Edits to an antibody Fv directed at an Acb2/Tad1 protein

The target was a bacterial Acb2/Tad1 hairpin domain-containing protein.

Target sequence: MSERKTEGSVCCESRPETEGEYRVGVSFNPGGNADVDLIKRMAANLIDAVGAAGKDHRCTAIAQTAFEEGAMWAVKSVTKPKRH

Starting Fv, numbered sequentially along each chain: VH: EVQLQESGPSLVKPSQTLSLTCSVTGDSISSGDFSWIRKFPGNKLEYMGYIKYDGDTGYHPSLKSRISITRDTSKNQYYLQLNSVTTEDTATYYCARLNRGYWGQGTSVTVSS VL: DIVLTQSPATLSVTPGDSVSLSCRASQSIFEFLHWYQQKSHESPRLLIKYARDRMSGIPSRFSGSGSGTDFTLSINSVETEDFGMYFCQQALRRLTTFGGGTKLEIK

Structure prediction before any mutation:
Amino acid sequence: MSERKTEGSVCCESRPETEGEYRVGVSFNPGGNADVDLIKRMAANLIDAVGAAGKDHRCTAIAQTAFEEGAMWAVKSVTKPKRH
Amino acid sequence: EVQLQESGPSLVKPSQTLSLTCSVTGDSISSGDFSWIRKFPGNKLEYMGYIKYDGDTGYHPSLKSRISITRDTSKNQYYLQLNSVTTEDTATYYCARLNRGYWGQGTSVTVSS
Amino acid sequence: DIVLTQSPATLSVTPGDSVSLSCRASQSIFEFLHWYQQKSHESPRLLIKYARDRMSGIPSRFSGSGSGTDFTLSINSVETEDFGMYFCQQALRRLTTFGGGTKLEIK
């Protein structure tokens, strides 16, 4: 009998999620789609960057919401099923 | 438990087409993206290409003229065709779901007269 | 055209030693670097995703660091089962690439 050689692990060992990672749901990718991972991690980085560098709380919140919203639409775009 | 298993010939003559099958169990090939990777003698890895959840494909530029990746969702299998092989295509071939870290056990293919 | 350069090519150590393996990218890949271990006659095993996120079930003696172009895999107190090949993979482009590998061998 061939040995079972396929091993996959659930990511990842625990570390606190950043605010950006939490807001985009960086670990939620049931399809394992590489485009989704890229989009979410880049959006999380933007959310975290503006959170760290921002000098105006209102502008920061607006920017972070816009990045989060953009990520939602981008994920929808790259996971869109083919039209019938 | 997700498993991937490569199958196909272990010996192919130069100028012929190498055809391999990856059988997937424990998950649907329509639920994610799947890849073919090969390891040459000398332990160098080469990414060959992918097939996405919706059937779209992409190929390494060095192979683009002679590679094809296809699937049969009813059999939960995806396939590699590599045309016009030479001895330089001798390698161990893996199917994989890279984003999840799932790899098949690999199948050794020798291209020789 | 993202080239990953791993160094050293071979690293000879005694069990119990702590080691660092280097992977350098030809252009910034941010955190989009993964590390694999491959033992003789086995398939590659994903150790670290996104430069530093250790996969579940991977021993804590493995850790990753870096971003941009310079990345390190560290193994604290090497065990006998750790000997084998280690590869890095850039995951910034969907057509991914692998480094040339570092062989970790017993001294």
């Amino acid at each position: 009998m061939s040995e079972r050689k396929t091993e996959g692990s659930v990511c990842c060992e625990s570390r606190p999620e950043t605010e950006g990672e939490y807001r985009v749901g960086v670990s939620f990718n049931p399809g394992g789609n590489a485009d989704v991972d890229l989009i979410k991690r880049m959006a999380a980085n933007l959310i975290d960057a503006v959170g760290a560098a921002g000098k105006d709380h209102r502008c920061t919140a607006i920017a972070q919401t816009a990045f989060e919203e953009g990520a939602m639409w981008a994920v929808k775009s790259v996971t869109k099923p083919k039209r019938h | 438990e997700v498993q991937l298993q490569e199958s196909g010939p272990s010996l192919v003559k130069p100028s012929q087409t190498l055809s391999l099958t990856c059988s997937v169990t424990g998950d649907s090939i329509s639920s994610g993206d799947f890849s073919w990777i090969r390891k040459f003698p000398g332990n160098k890895l080469e990414y060959m290409g992918y097939i996405k959840y919706d059937g779209d494909t992409g190929y390494h530029p060095s192979l683009k003229s002679r590679i094809s990746i296809t699937r049969d969702t009813s059999k939960n299998q995806y396939y590699l065709q590599l045309n016009s092989v030479t001895t330089e295509d001798t390698a161990t071939y893996y199917c994989a779901r890279l984003n999840r870290g799932y790899w098949g056990q690999g199948t050794s293919v020798t291209v020789s007269s | 055209d993202i080239v990953l350069t791993q160094s050293p090519a071979t690293l000879s150590v005694t069990p119990g030693d702590s080691v660092s393996l280097s992977c350098r990218a030809s252009q910034s890949i941010f955190e989009f670097l993964h590390w694999y271990q491959q033992k003789s006659h086995e398939s590659p095993r994903l150790l670290i995703k996104y430069a530093r996120d250790r996969m579940s079930g991977i021993p804590s003696r493995f850790s990753g660091s870096g971003s941009g172009t310079d990345f390190t895999l560290s193994i604290n107190s090497v065990e006998t089962e750790d000997f084998g090949m280690y590869f890095c993979q850039q995951a910034l482009r969907r057509l991914t690439t692998f480094g040339g590998g570092t062989k970790l061998e017993i001294k």

All structures and binding outcomes were computed, not measured.

Mutant 1. With glutamine in place of heavy-chain Asp54 and asparagine in place of light-chain Phe32, the binder was predicted to fall far below the parent, here the starting design. Asp54 (CDR-H2) had rested against target Lys82, and Phe32 (CDR-L1) against target Leu38, Arg41 and Met42. No reliable pose emerged, perhaps because a small amide could not cover that largely nonpolar helical patch.

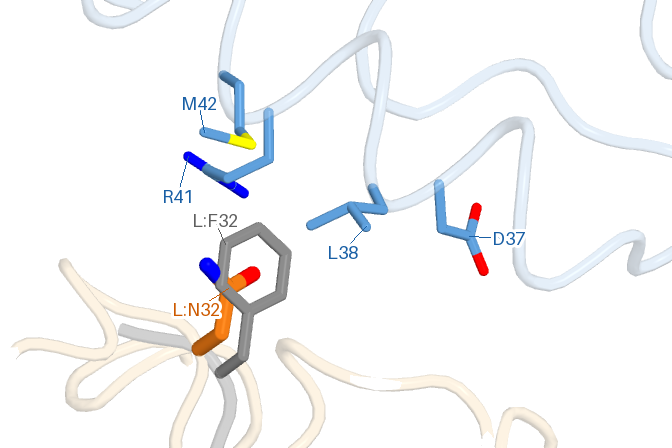
Asparagine in place of light-chain Phe32 near target Leu38, Arg41 and Met42, with the old side chain gray, the new orange and the target blue. Only one of the repeated predictions is pictured each time, with dashes for its possible hydrogen bonds; the description keeps to bonds found in a majority of the models.

Mutant 2. Asparagine in place of heavy-chain Asp33, tyrosine in place of heavy-chain Asn99 and aspartate in place of light-chain Glu31 gave much poorer predicted binding. Asn99 (CDR-H3) had hydrogen-bonded to target Gly32 and Asp37, whereas the tyrosine only grazed the target. The shorter Asp31 lost the hydrogen bond to target Asn45, and Asn33 made no stable contact.

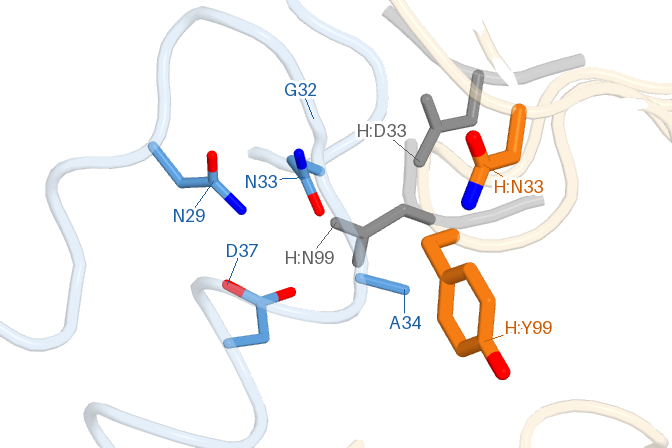
Tyrosine in place of heavy-chain Asn99 and asparagine in place of heavy-chain Asp33, near target Gly32 and Asp37.

Mutant 3. For aspartate in place of light-chain Glu31 and serines in place of light-chain Arg52 and Arg94, the computed outcome was strongly negative. Asp31 traded the hydrogen bond to target Asn45 for a salt bridge with target Arg41, and Ser52 lost contact with target Arg15. Ser94 (CDR-L3), short and neutral, gave up a salt bridge with target Asp35 and a hydrogen bond to target Asn33.

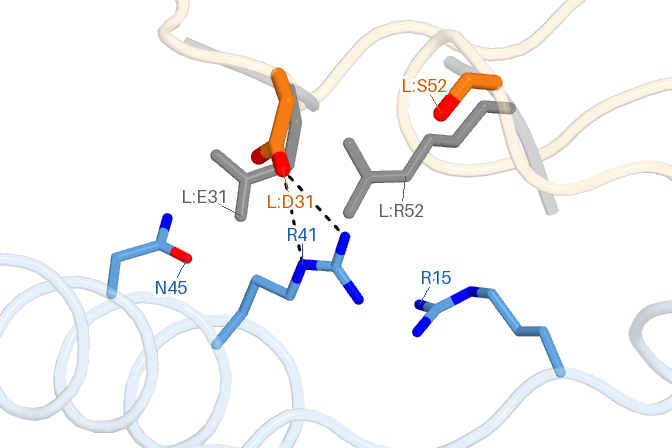
Aspartate in place of light-chain Glu31 and serine in place of light-chain Arg52, near target Arg15, Arg41 and Asn45.

Mutant 4. With tryptophan in place of heavy-chain Arg97, leucine in place of light-chain Arg52 and aspartate in place of light-chain Leu92, the binder was predicted to underperform the parent. Trp97 kept the hydrogen bond to the target Gly31 backbone and added packing there. However, Leu52 left target Arg15, Asp92 put a charge near the nonpolar target Leu38, and light-chain Phe30 came away from target Met42.

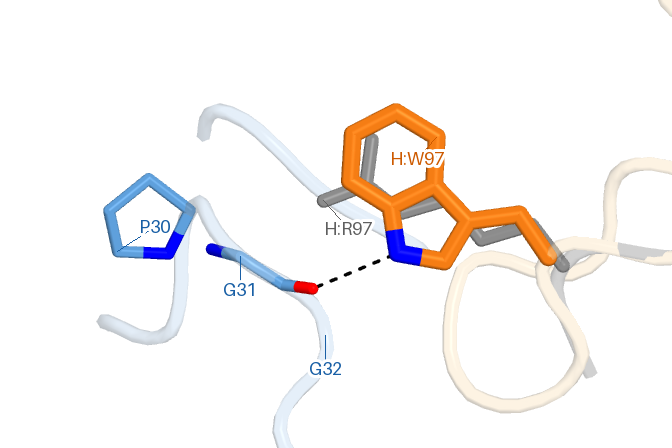
Tryptophan in place of heavy-chain Arg97, near target Pro30, Gly31 and Gly32.

Mutant 5. A heavy chain with tyrosine in place of Asp33, asparagine in place of Asp54 and tyrosine in place of Gly101 gave far weaker predicted binding. Asp33 had only brushed target residues 31–34, and Gly101 target Glu7. Two added rings may have crowded the interface, but without a dependable pose the cause remained open.

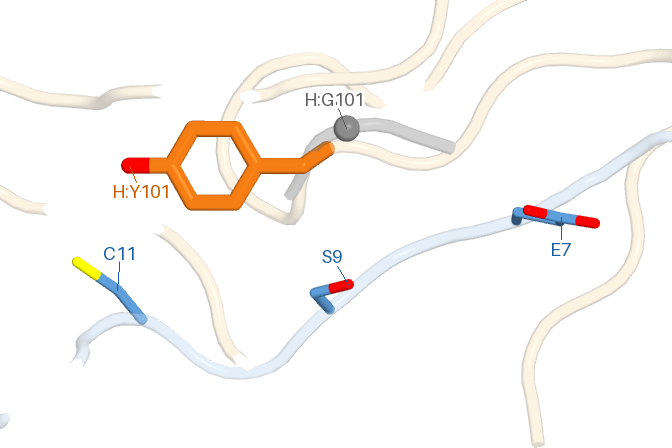
Tyrosine in place of heavy-chain Gly101, overlaid on the parent's pose near target Glu7, Ser9 and Cys11.

Mutant 6. Glycine in place of heavy-chain Asp33, tyrosine in place of light-chain Phe32 and arginine in place of light-chain Asp53 were strongly unfavorable for computed binding. No trustworthy pose was found. Asp53 (CDR-L2) had formed salt bridges with target Arg15 and Arg41, so reversing its charge plausibly introduced repulsion.

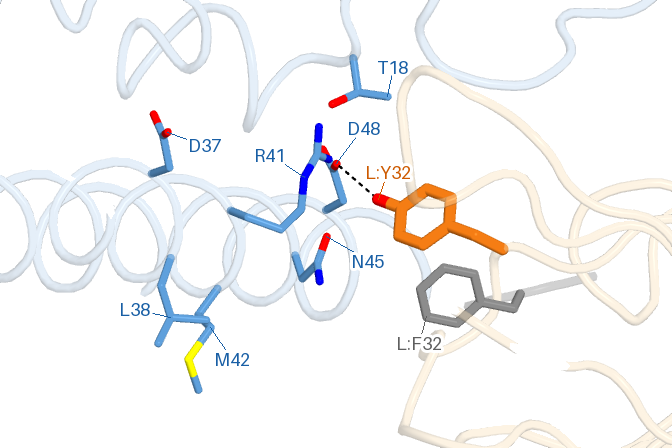
Tyrosine in place of light-chain Phe32, near target Leu38, Arg41 and Met42.

Mutant 7. With lysine in place of heavy-chain Tyr102, glutamine in place of light-chain Phe32 and methionine in place of light-chain Asp53, the binder was expected to trail the parent badly. Its pose was again uncertain. The edits removed the ring lying against target Thr6 and Gly8, the ring on the helical patch and the acid between the target arginines, and any of these could have mattered.

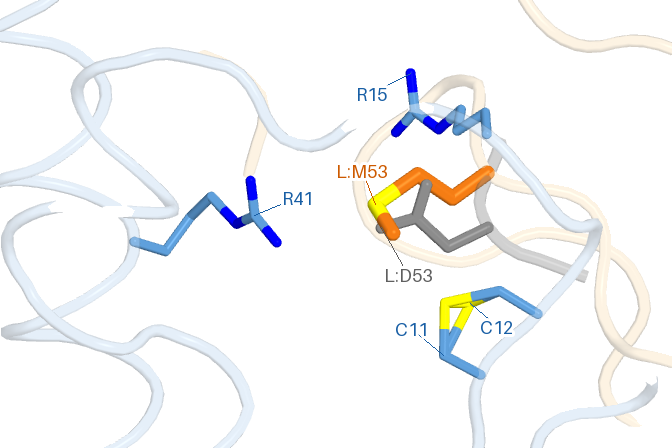
Methionine in place of light-chain Asp53, near target Cys12, Arg15 and Arg41.

Mutant 8. Aspartate in place of heavy-chain Ser31, glycine in place of heavy-chain Asp33 and tyrosine in place of light-chain Arg94 were predicted to weaken binding greatly. The heavy-chain positions made little contact before or after. Tyr94 lay against target Ala34 and Asp35 but offered no charge for a salt bridge. The pose shifted, and light-chain Tyr50 lost its hydrogen bond to target Asp37.

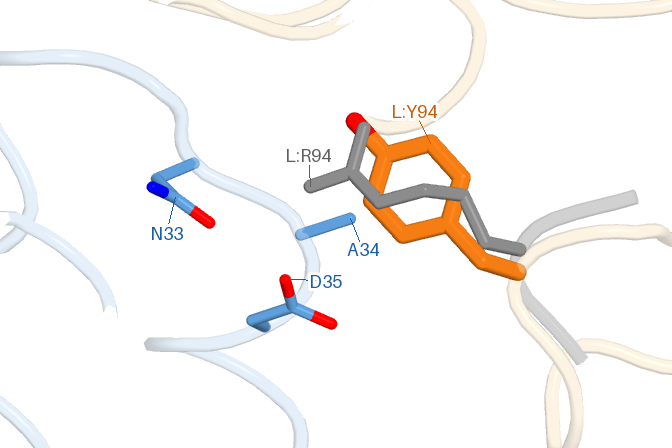
Tyrosine in place of light-chain Arg94, near target Asn33, Ala34 and Asp35.

Mutant 9. For tryptophan in place of Phe34, asparagine in place of Asp54 and tyrosine in place of Asn99, all heavy-chain edits, the computed outcome was positive, and this mutant became the parent. Tyr99 hydrogen-bonded to target Asn29 and Asp37 and packed along target Gly32, Asn33 and Ala34. Neither Trp34 nor Asn54 contacted the target steadily. The tyrosine was a plausible contributor, but it had made none of these firm contacts in mutant 2, so its fit apparently depended on the accompanying edits.

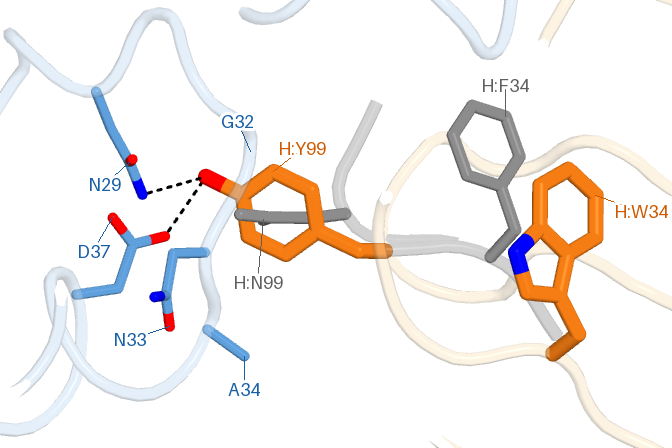
Tyrosine in place of heavy-chain Asn99 and tryptophan in place of heavy-chain Phe34, with target Asn29, Ala34 and Asp37.

Mutant 10. With valine in place of light-chain Arg52 and asparagine in place of light-chain Asp53, the binder was predicted to fall well short of the parent. Arg52, although close to the like-charged target Arg15, had formed a salt bridge with target Glu21, which valine lost. Asn53 replaced the salt bridges to target Arg15 and Arg41 with a hydrogen bond to Arg15, suggesting that shape without charge was insufficient.

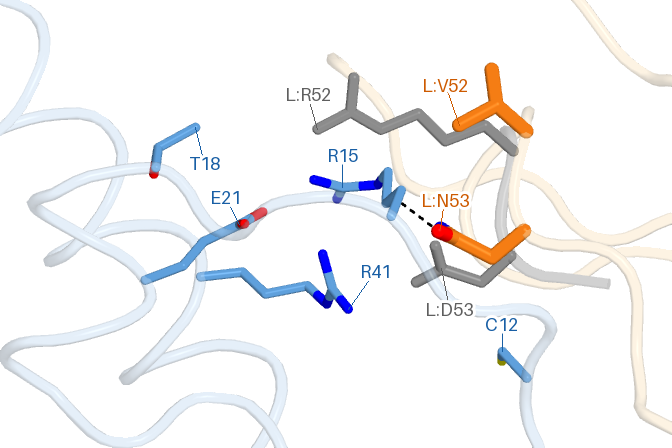
Asparagine in place of light-chain Asp53 and valine in place of light-chain Arg52, near target Arg15, Glu21 and Arg41.

Mutant 11. A light chain with lysine in place of Arg54, leucine in place of Ser56 and asparagine in place of Arg93 outperformed the parent in prediction and was carried forward. Lys54 kept the backbone hydrogen bond with target Glu13 and added a salt bridge to it. Ser56 had engaged target Val10, whereas the larger Leu56 packed against target Cys12 and Glu13. Light-chain Lys49 also reached target Cys11, while position 93 stayed out of steady contact. A closer grip on this loop probably helped.

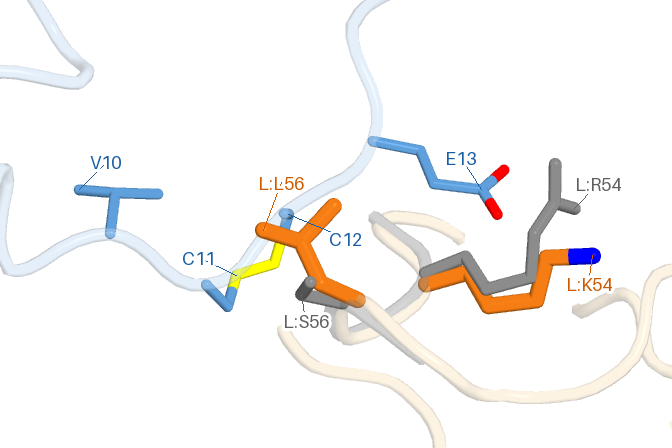
Leucine in place of light-chain Ser56 and lysine in place of light-chain Arg54, beside target Val10 to Glu13.

Mutant 12. Tryptophan in place of heavy-chain Tyr99 and phenylalanines in place of light-chain Tyr50 and Arg94 had a large negative computed effect. Trp99 retained only packing against target Ala34. Both phenylalanines packed against the target, but the Tyr50 hydrogen bond to target Asp37 and the Arg94 salt bridge with target Asp35 were gone.

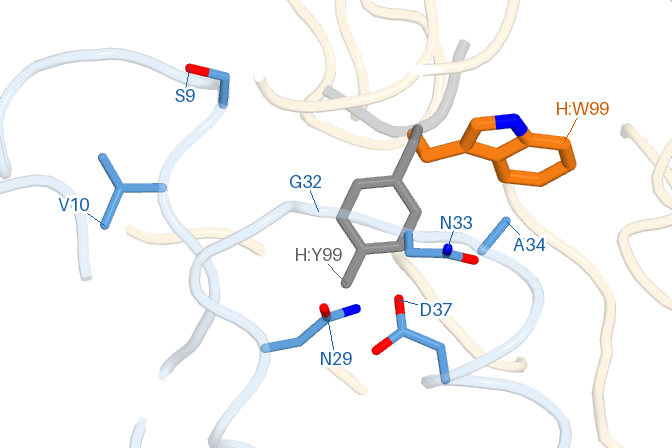
Tryptophan in place of heavy-chain Tyr99, near target Asn29, Ala34 and Asp37.

Mutant 13. With asparagine in place of heavy-chain Tyr99 and leucine in place of light-chain Phe30, the binder was modelled as far weaker than the parent. Asn99 hydrogen-bonded to target Gly32 and Asp37 but lacked the ring's packing, and Leu30 scarcely reached target Met42. The pose moved, and light-chain Tyr50 lost its bond to target Asp37. Both sites seemed to favor the larger side chain, although the edits were not separated.

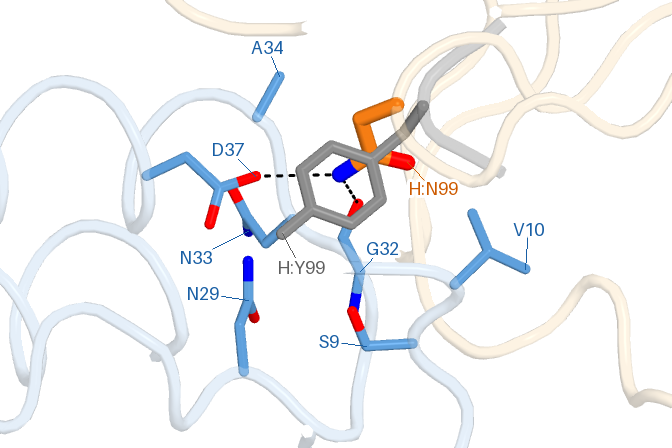
Asparagine in place of heavy-chain Tyr99, near target Asn29, Gly32 and Asp37.

Mutant 14. Phenylalanines in place of light-chain Tyr50 and Arg94 left predicted binding far below the parent's. As in mutant 12, both rings packed but lost the polar bonds to target Asp37 and Asp35. This pair therefore sufficed for a large loss without Trp99, probably because it covered carboxylates without bonding to them.

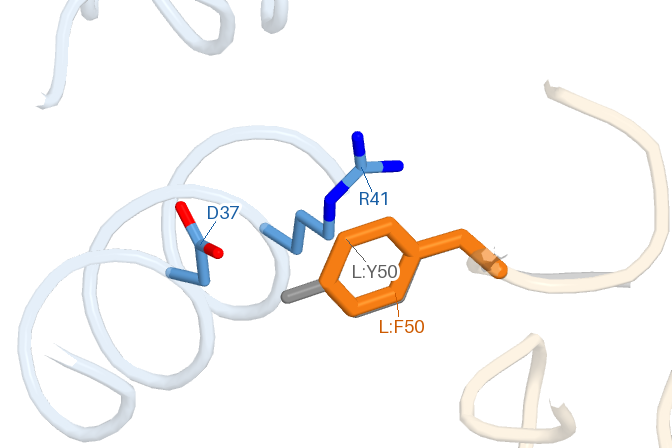
Phenylalanine in place of light-chain Tyr50, near target Asp37 and Arg41.

Mutant 15. For leucine in place of Phe30, lysine in place of Arg52 and asparagine in place of Arg94, all in the light chain, the computed outcome was sharply negative. Leu30 again only skimmed target Met42, Lys52 lost contact with target Arg15, and Asn94 gave up the salt bridge with target Asp35. Heavy-chain Tyr99 also lost its hydrogen bonds, suggesting that the disturbance spread between chains.

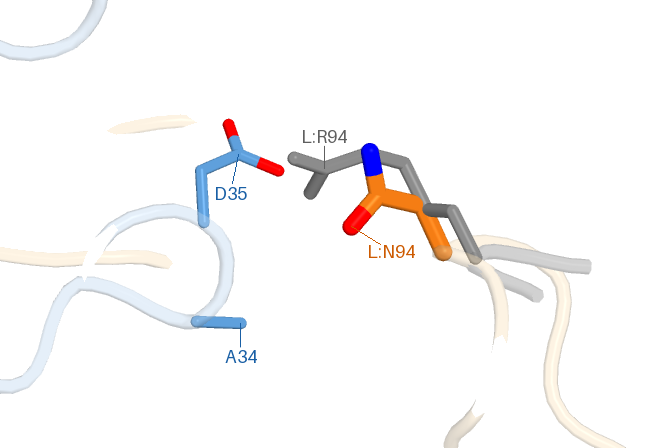
Asparagine in place of light-chain Arg94, near target Ala34 and Asp35.

Mutant 16. With arginine in place of heavy-chain Tyr53 and asparagine in place of heavy-chain Arg100, the binder was predicted to outbind the parent, and it took over that role. Tyr53 had hardly touched target Val78 and Lys80. In a shifted pose, Arg53 hydrogen-bonded to the backbone of target Gly31 and Gly32 and packed against target Asn33. Asn100 gave up a bond to the target Pro30 backbone. Glycines leave their backbone accessible to a long hydrogen-bond donor, which may explain the net gain.

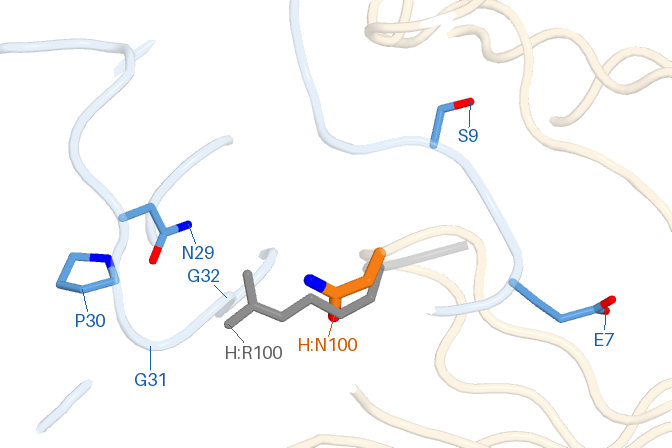
Asparagine in place of heavy-chain Arg100, near target Ser9, Pro30 and Gly31.

Mutant 17. Glutamate in place of heavy-chain Tyr99 and leucine in place of light-chain Phe32 gave much weaker predicted binding than the parent. Glu99 lost the tyrosine's bonds and packing and brought a like charge close to target Asp37. Leu32 still met target Arg41, but no longer target Leu38 or Met42.

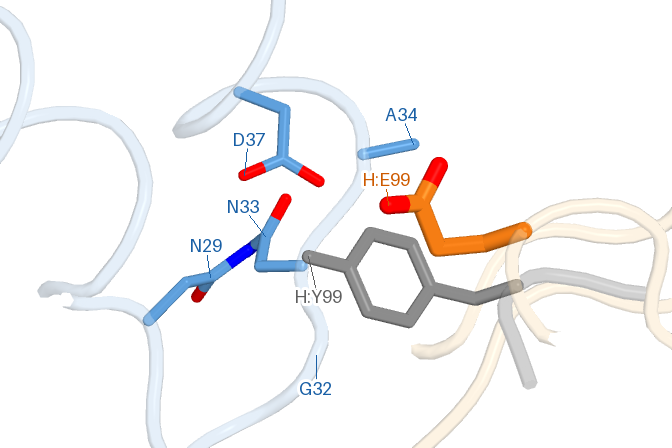
Glutamate in place of heavy-chain Tyr99, near target Asn29, Ala34 and Asp37.

The best design overall was mutant 16, with a confidently modelled interface and far better predicted binding than the start. It carried heavy-chain Trp34, Arg53, Asn54, Tyr99 and Asn100, and light-chain Lys54, Leu56 and Asn93.

Final sequence: VH: EVQLQESGPSLVKPSQTLSLTCSVTGDSISSGDWSWIRKFPGNKLEYMGYIKRNGDTGYHPSLKSRISITRDTSKNQYYLQLNSVTTEDTATYYCARLYNGYWGQGTSVTVSS VL: DIVLTQSPATLSVTPGDSVSLSCRASQSIFEFLHWYQQKSHESPRLLIKYARDKMLGIPSRFSGSGSGTDFTLSINSVETEDFGMYFCQQALNRLTTFGGGTKLEIK

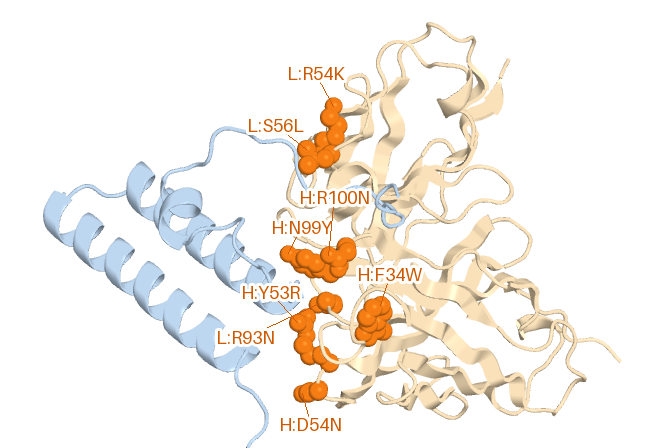
The final complex, with the target pale blue, the binder pale orange and side chains that differ from the start as orange spheres.

Because edits came in groups, preferences at single positions remained inferences. In the heavy chain, the predictions favored Tyr99, with its ring along target residues 32–34 and hydrogen bonds to target Asn29 and Asp37, and a long donor, Arg53, at the target's glycine loop. In the light chain, they favored aromatic Phe30 and Phe32 on the patch around target Leu38 and Met42, Glu31 reaching target Asn45, and Lys54 and nonpolar Leu56 along target residues 10–13. They also favored matched polar partners from that chain: acidic Asp53 for target Arg15 and Arg41, basic Arg94 for target Asp35, and the Tyr50 hydroxyl for target Asp37. They argued against shrinking the interface rings, neutralizing or reversing those paired charges, replacing light-chain Arg52 or heavy-chain Asp33, and placing an acid beside target Asp37.